Side-chain substitutions in a minibinder for a DUF6176 family protein

The target is a DUF6176 family protein with this sequence: MRAELTRFRVLPGHSAVVEEWMAFLRRHEAAVRETLPAEKMHVESVFTETVDGVQYLYWYSVQGEGGASVADSTHWLGRVHLDYWDRCIDPDYPPQDLTLCQHVTSQEVEAAARATQ

The starting binder has this sequence: SEEERLRRMEIVRNLIRIVDQLLGIVQEAIERSGGEERERLQEIYAELEKILERLFDILYILRKQQ

Structure prediction before any mutation:
């Protein structure tokens, strides 16, 4: 399993688009779950904050080996992500992969994740 | 034109919002239902979800026309 945390910058004045995007994902949680096996995605969480008037979006993931890229997905949620992404994520700010210092999961979670590979 | 393409995309986004609101309403009704009523509501949900998928496909096509 590999944990990643990536920071993205939101375009000024586009917080409502981010809110719409997150509400959509929550309403469609079942469809989101359908995308996880092909990606080998065990955990996916999205966080946001505003610092000095600038909004950031943090995408946290825990994946097994050999998972498909979200960008290569043919699932209709991939088109959802693409539309919202194009509307609110600043293309002039490269995604910032944060350094993983420590990652620990319970033995039960580790065992369950290995069983799905 | 670029302006018309963007206007069409916004129209489709408004339709998406409406369909998604309907999906939320149907989901709540499913949670309160059982038996045959629940099965019929689940069928309606599936049809609305297909419509939502098609609307996002239209957005994708419109995006590619720039």
């Amino acid at each position: 399993m590999r944990a990643e945390l990536t920071r993205f910058r939101v375009l000024p004045g586009h917080s409502a688009v981010v809110e719409e995007w997150m509400a959509f994902l929550r309403r469609h949680e079942a469809a989101v779950r359908e995308t996880l096996p092909a990606e080998k995605m065990h955990v996916e969480s999205v966080f946001t904050e505003t610092v000095d008037g600038v909004q950031y979006l943090y995408w946290y993931s825990v994946q097994g080996e050999g998972g498909a890229s979200v960008a290569d997905s043919t699932h209709w949620l991939g088109r959802v992500h693409l539309d919202y992404w194009d509307r609110c994520i600043d293309p002039d700010y490269p995604p910032q992969d944060l350094t993983l210092c420590q990652h620990v999961t319970s033995q039960e979670v580790e065992a369950a994740a290995r069983a799905t590979q | 034109s670029e302006e018309e393409r963007l206007r069409r995309m916004e129209i489709v986004r408004n339709l998406i919002r409406i369909v998604d609101q309907l999906l939320g309403i149907v989901q709540e009704a499913i949670e309160r239902s059982g038996g045959e009523e629940r099965e019929r509501l689940q069928e309606i949900y599936a049809e609305l979800e297909k419509i939502l998928e098609r609307l996002f496909d239209i957005l994708y096509i419109l995006r590619k026309q720039q």

All structures and effects on binding described here are inferred by computation, and none has been measured.

What does tyrosine in place of the binder's Arg13 do? This first-helix arginine forms a salt bridge with the target's Asp83 and lies against its like-charged Arg87. The substitution is predicted to be deleterious, so the starting design remains the template, the best design so far on which each step builds. The variant has no reliable modelled pose, but the salt bridge probably outweighs any repulsion from Arg87.

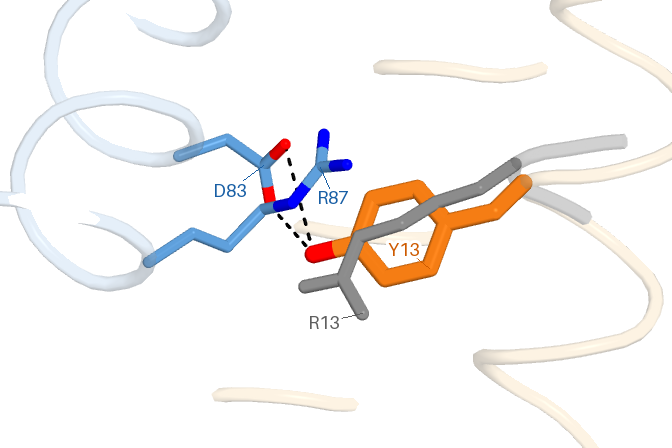
Tyrosine in place of Arg13 near the target's Asp83 and Arg87, with the old side chain gray, the new one orange and target residues blue. The close-ups each come from a single predicted structure, whose polar contacts are dashed; a bond that most other predictions lack is treated as absent in the text.

How does the binder fare with lysine in place of Leu23 and alanine in place of Leu59? Leu23, on the first helix, grazes the target's His28, while Leu59, on the second, rests against its Asp83. Predicted binding is weaker. The binder's placement becomes uncertain, and the effects of the two substitutions cannot be separated.

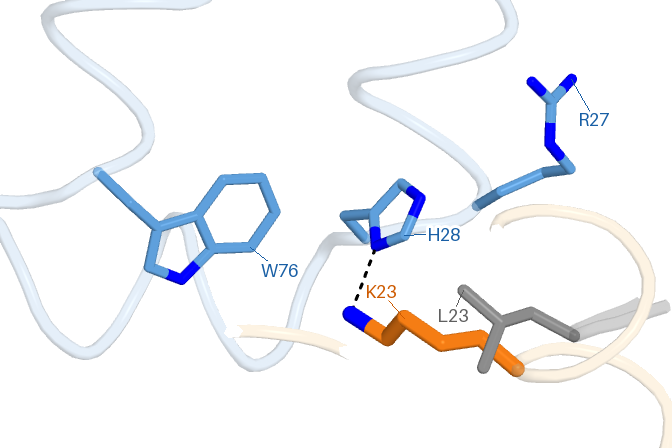
Lysine in place of Leu23, with the target's Arg27, His28 and Trp76.

What follows from leucine in place of Phe56 together with proline in place of Arg63? In the second helix, Phe56 touches the target's Phe24, Trp76, Arg79 and Val80, while Arg63 meets its Leu82 and forms salt bridges with its Asp83 and Asp86. The pair is expected to reduce affinity greatly. No dependable pose emerges. A smaller hydrophobic side chain, a lost charge and proline's tendency to break helices could all contribute.

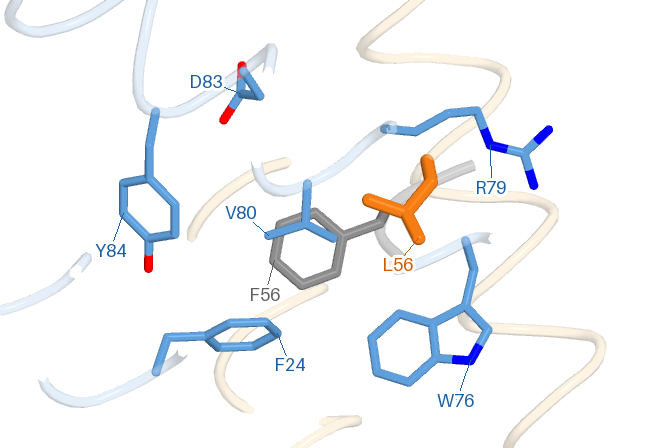
Leucine in place of Phe56, among target residues including Phe24, Trp76 and Val80.

What about methionine in place of Arg13, the partner of the target's Asp83? This substitution is expected to reduce affinity. Its contacts cannot be assigned with confidence. Methionine is long and flexible like arginine but uncharged like tyrosine, which suggests that the positive charge matters here.

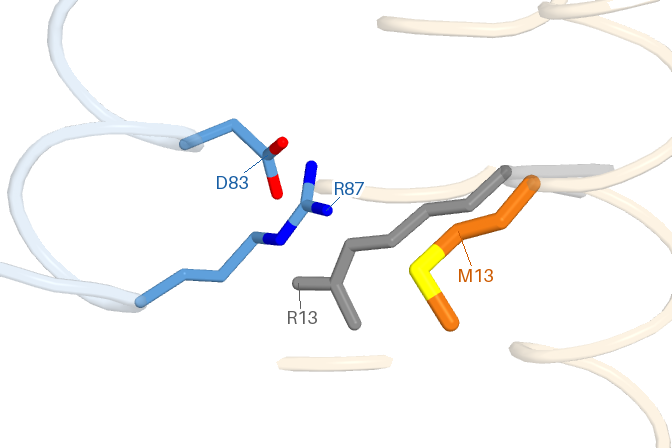
Methionine in place of Arg13, beside the target's Asp83 and Arg87.

What is the effect of phenylalanine in place of Glu49? This second-helix glutamate only brushes the target's His28, Ala31 and Trp76. The substitution is predicted to be beneficial and joins the template. The new ring lies against Trp76, although the binder's Asp20 loses its packing against the target's Arg27. An aromatic side chain probably suits this largely nonpolar patch better than a carboxylate, which is costly to remove from water.

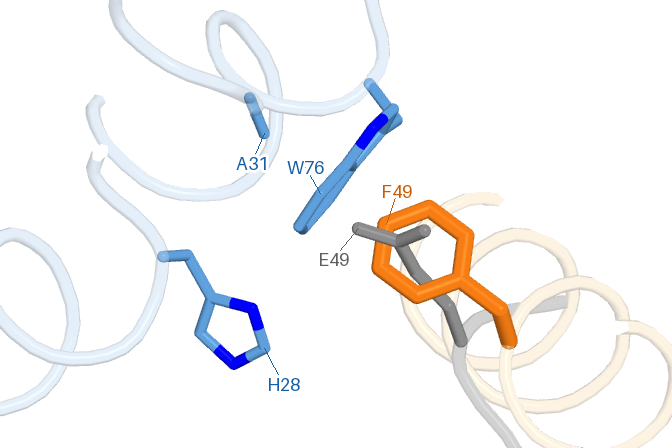
Phenylalanine in place of Glu49, with the target's His28, Ala31 and Trp76.

One helical turn along, what does lysine in place of Glu53 do? The glutamate leans on the target's Trp76 and forms a hydrogen bond with it. Predicted binding is stronger, and Lys53 is carried forward. It stays against Trp76 without the hydrogen bond, so the contacts alone do not explain the gain. A positive charge may be a better neighbor for the electron-rich ring.

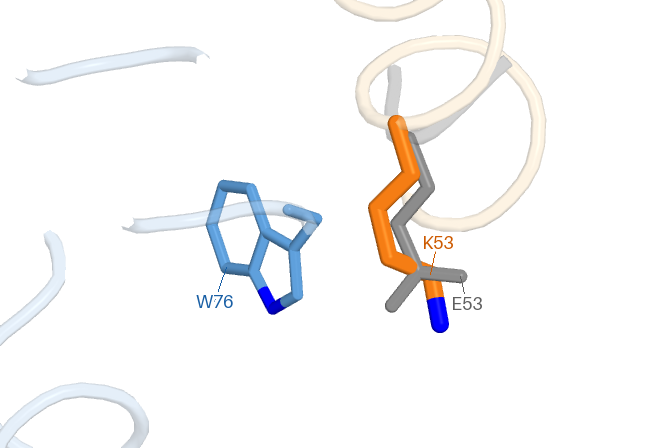
Lysine in place of Glu53, next to the target's Trp76.

How does phenylalanine in place of Leu23 compare, given that the leucine hardly reaches the target's His28? It is predicted to be deleterious, and the template keeps leucine. The ring presses against the target's Arg27 and His28, the binder's Gln27 gains a hydrogen bond to the backbone of that arginine, and the binder's Phe49 reaches the target's Ala31. These added contacts leave the decline unexplained.

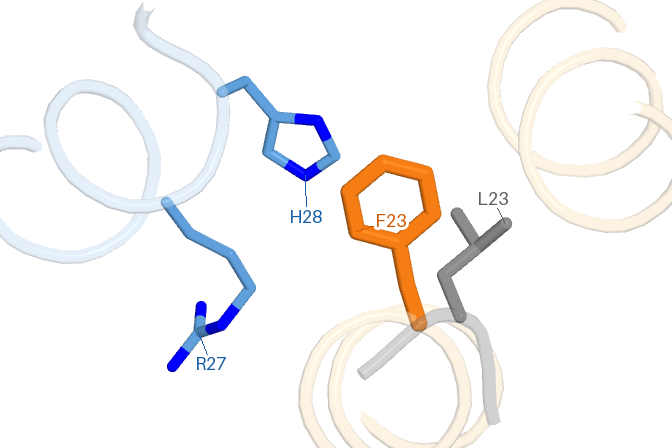
Phenylalanine in place of Leu23, with the target's Arg27 and His28.

What happens with asparagine in place of Asp20 and arginine in place of Tyr60? Asp20, on the first helix, touches the target's Phe24, forms a salt bridge with its Arg27 and hydrogen-bonds to its His28. Tyr60, on the second, lies against the target's Arg79 and Leu82. Predicted binding is much weaker, with no trustworthy pose. Asparagine cannot keep the salt bridge, and the new arginine may repel Arg79, but this step isolates neither effect.

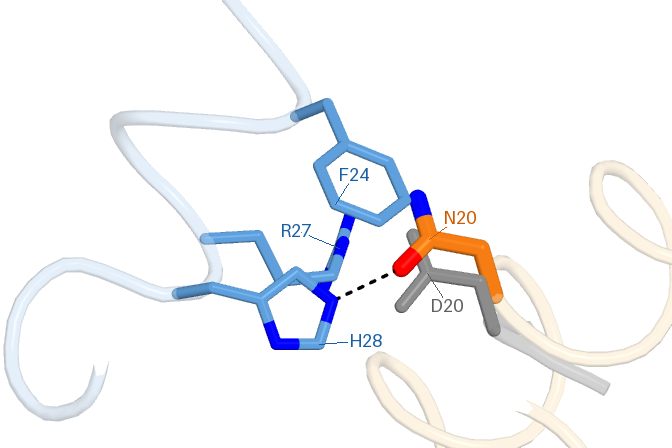
Asparagine in place of Asp20, with the target's Phe24, Arg27 and His28.

What does glycine in place of Arg63 do? In the current template, this arginine near the binder's end rests on the target's Leu82 and pairs with its Asp86. The substitution is predicted to be strongly deleterious. Glycine makes no lasting contact, and the binder's Leu52 shifts from the target's Phe24 to its Trp76. The lost salt bridge and packing are likely causes, and glycine may also loosen the helix.

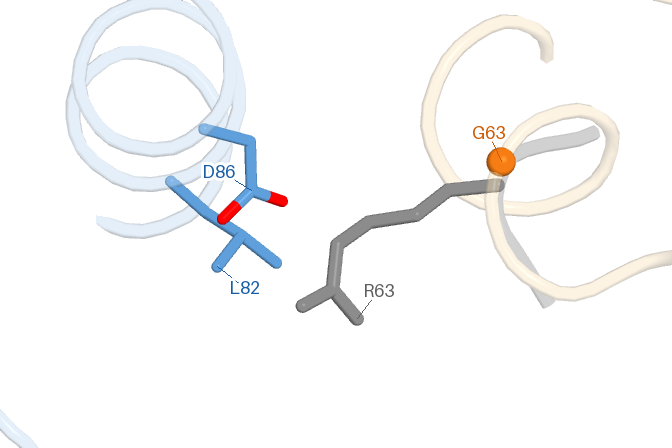
Glycine in place of Arg63, near the target's Leu82 and Asp86.

How does the binder respond to alanine in place of Leu52, which sits against the target's Phe24? This second-helix substitution is expected to reduce affinity sharply. The complex can no longer be modelled with confidence. Alanine suits a helix well, so the likelier problem is that its methyl group is too short to cover Phe24.

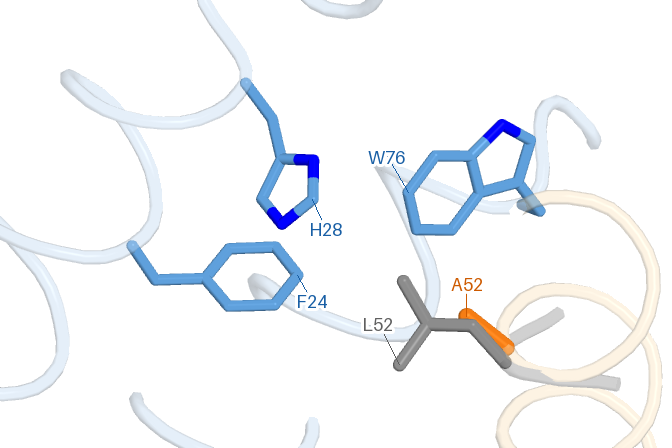
Alanine in place of Leu52, with the target's Phe24, His28 and Trp76.

What comes of leucine in place of Phe56 along with glutamate in place of Asp57? Here Phe56 contacts the target's Phe24 and Val80, and Asp57 forms a salt bridge with its Arg79. Predicted binding is far weaker. Glutamate keeps the bridge, while Leu56 touches the target's Trp76 and Val80, and neither it nor the binder's Leu52 holds on to Phe24. Uncovering Phe24 is a plausible cause, though either substitution could contribute.

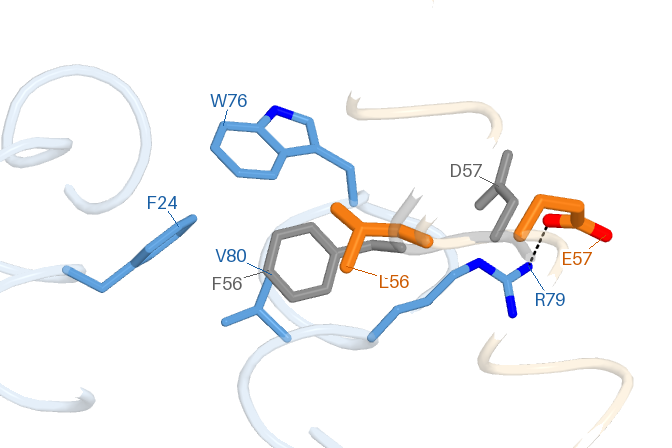
Leucine in place of Phe56 and glutamate in place of Asp57, with the target's Phe24, Trp76, Arg79 and Val80.

What about methionine in place of Leu52, the neighbor of the target's Phe24? It is predicted to be deleterious, though less so than alanine. Methionine retains Phe24 and also reaches the target's His28 and Trp76, so its contacts do not account for the loss. Both results would fit a site that prefers leucine's branched shape to a shorter or more flexible chain.

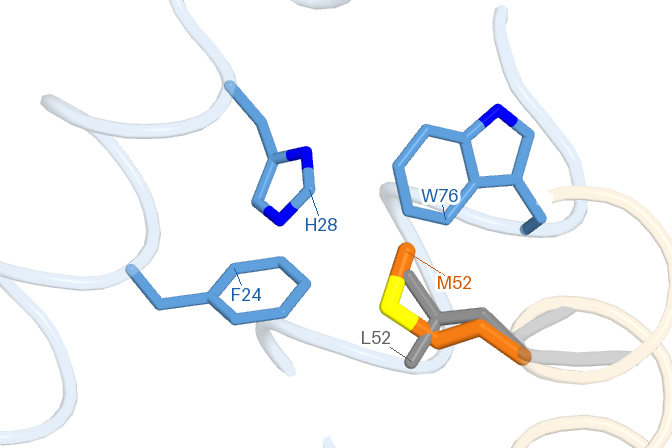
Methionine in place of Leu52, with the target's Phe24, His28 and Trp76.

What does arginine in place of Tyr60 do by itself? The tyrosine lies along the target's Arg79 and Leu82. The substitution is expected to reduce affinity greatly, and it leaves the pose in doubt. Trading a broad ring for a positive charge beside Arg79 probably costs packing and adds repulsion. This could explain the earlier pairing with Asn20, whose own effect remains unknown.

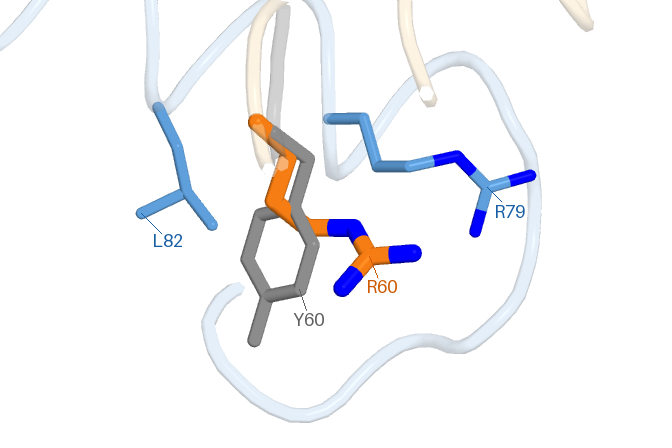
Arginine in place of Tyr60, beside the target's Arg79 and Leu82.

How do serine in place of Leu23 and tyrosine in place of Asp57 fare together? Leu23 skims the target's His28, and Asp57 has its salt bridge with the target's Arg79. The pair is expected to enhance affinity, and both enter the template. Tyr57 lies against Arg79, while Ser23 only grazes the target's Arg27 and His28. The binder's Arg17 now packs against the target's Glu20, and the target's Arg27 gains packing from the binder's Asp20 and a backbone hydrogen bond from its Gln27. Serine may let the first helix settle closer, and tyrosine may give Arg79 a broader surface, but neither can be credited alone.

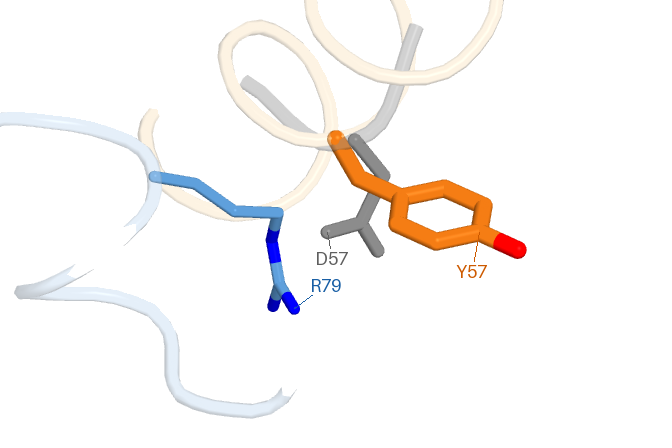
Tyrosine in place of Asp57, next to the target's Arg79.

What does glutamate in place of Phe49 do in this setting? The ring now spans the target's His28, Ala31 and Trp76. Predicted binding is much weaker, so Phe49 stays. Glutamate hydrogen-bonds to His28 and still touches Trp76, but the binder's Tyr45 stops packing against His28, and its Phe56 exchanges the target's Tyr84 for Arg79. As before, the patch appears to prefer an aromatic ring to an acid.

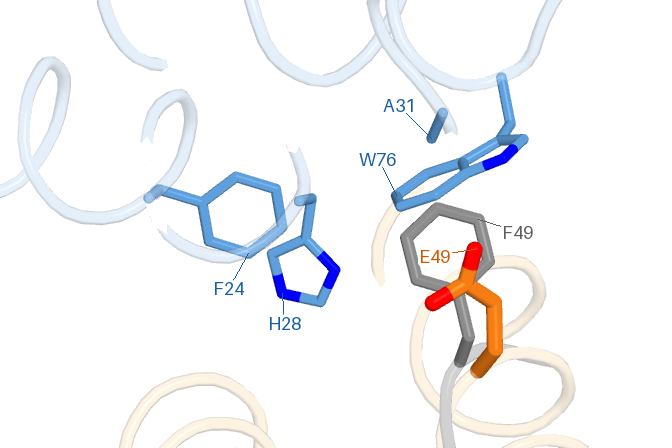
Glutamate in place of Phe49, with the target's Phe24, His28, Ala31 and Trp76.

What is the effect of phenylalanine in place of Ser23, which scarcely meets the target's Arg27 and His28? It is predicted to be strongly deleterious. The ring settles against both, but the binder's Tyr45 loses its hydrogen bond and packing with His28. Phenylalanine has now fared worse than both leucine and serine here, suggesting that bulk crowds this part of the interface.

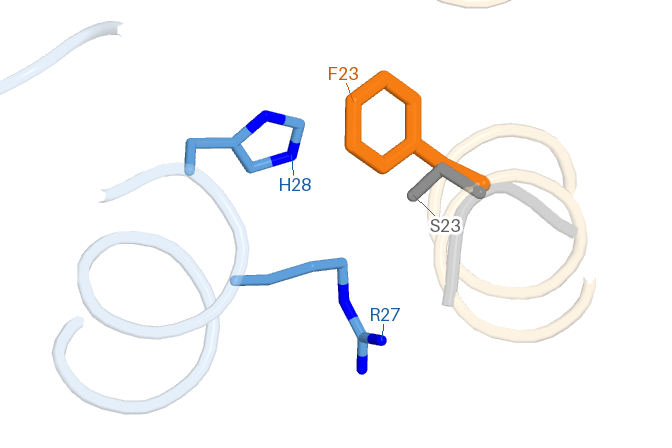
Phenylalanine in place of Ser23, with the target's Arg27 and His28.

What does asparagine in place of Phe56 do? In this template the ring sits among the target's Phe24, Val80, Asp83 and Tyr84. The substitution is expected to reduce affinity greatly, and no reliable pose is found. A small polar amide probably cannot fill this mostly hydrophobic site.

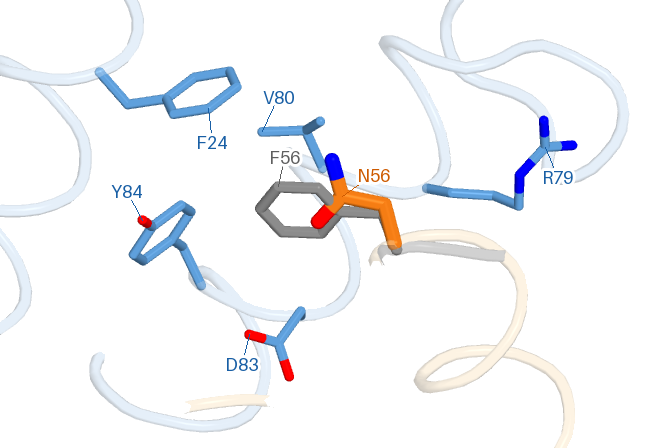
Asparagine in place of Phe56, laid onto the template's pose, with the target's Phe24, Arg79, Val80, Asp83 and Tyr84.

The best design overall carries Ser23, Phe49, Lys53 and Tyr57. Its interface is modelled with confidence, and its predicted binding is far stronger than that of the starting design. Its sequence is: SEEERLRRMEIVRNLIRIVDQLSGIVQEAIERSGGEERERLQEIYAELFKILKRLFYILYILRKQQ

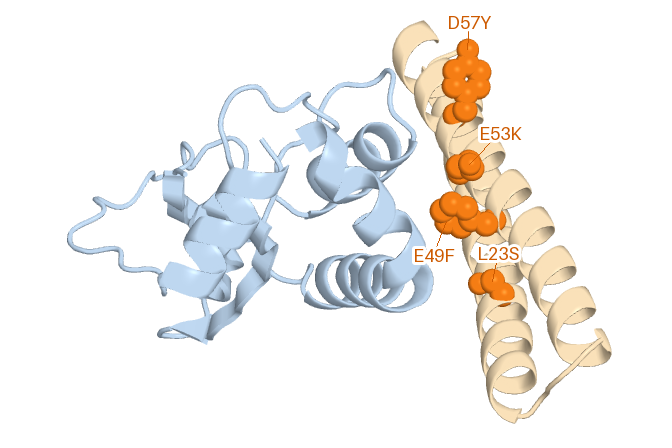
The whole final complex, with the target pale blue, the binder pale orange and side chains that differ from the start as orange spheres.

Against this target, the predictions favor a hydrophobic face on the binder's second helix: Phe49 over the target's His28, Ala31 and Trp76, Leu52 on its Phe24, and Phe56 among its Phe24, Val80 and Tyr84. Alongside, they favor the binder's Lys53 at the target's Trp76 and Tyr60 at its Arg79 and Leu82, with the binder's Tyr57 and small Ser23 supported as a pair. They also favor arginines at binder positions 13 and 63, facing the target's acidic Asp83 and Asp86. The binder's Arg17 and Asp20 make further modelled salt bridges, to the target's Glu20 and Arg27, though neither is tested alone.

The predictions disfavor removing the binder's positive charge at 13 or 63, placing a bulky ring at 23 or an acid at 49, shortening or lengthening Leu52, putting a small polar residue at 56, and introducing arginine at 60. They reward side chains whose shape and charge suit the site, and extra contact alone is not enough.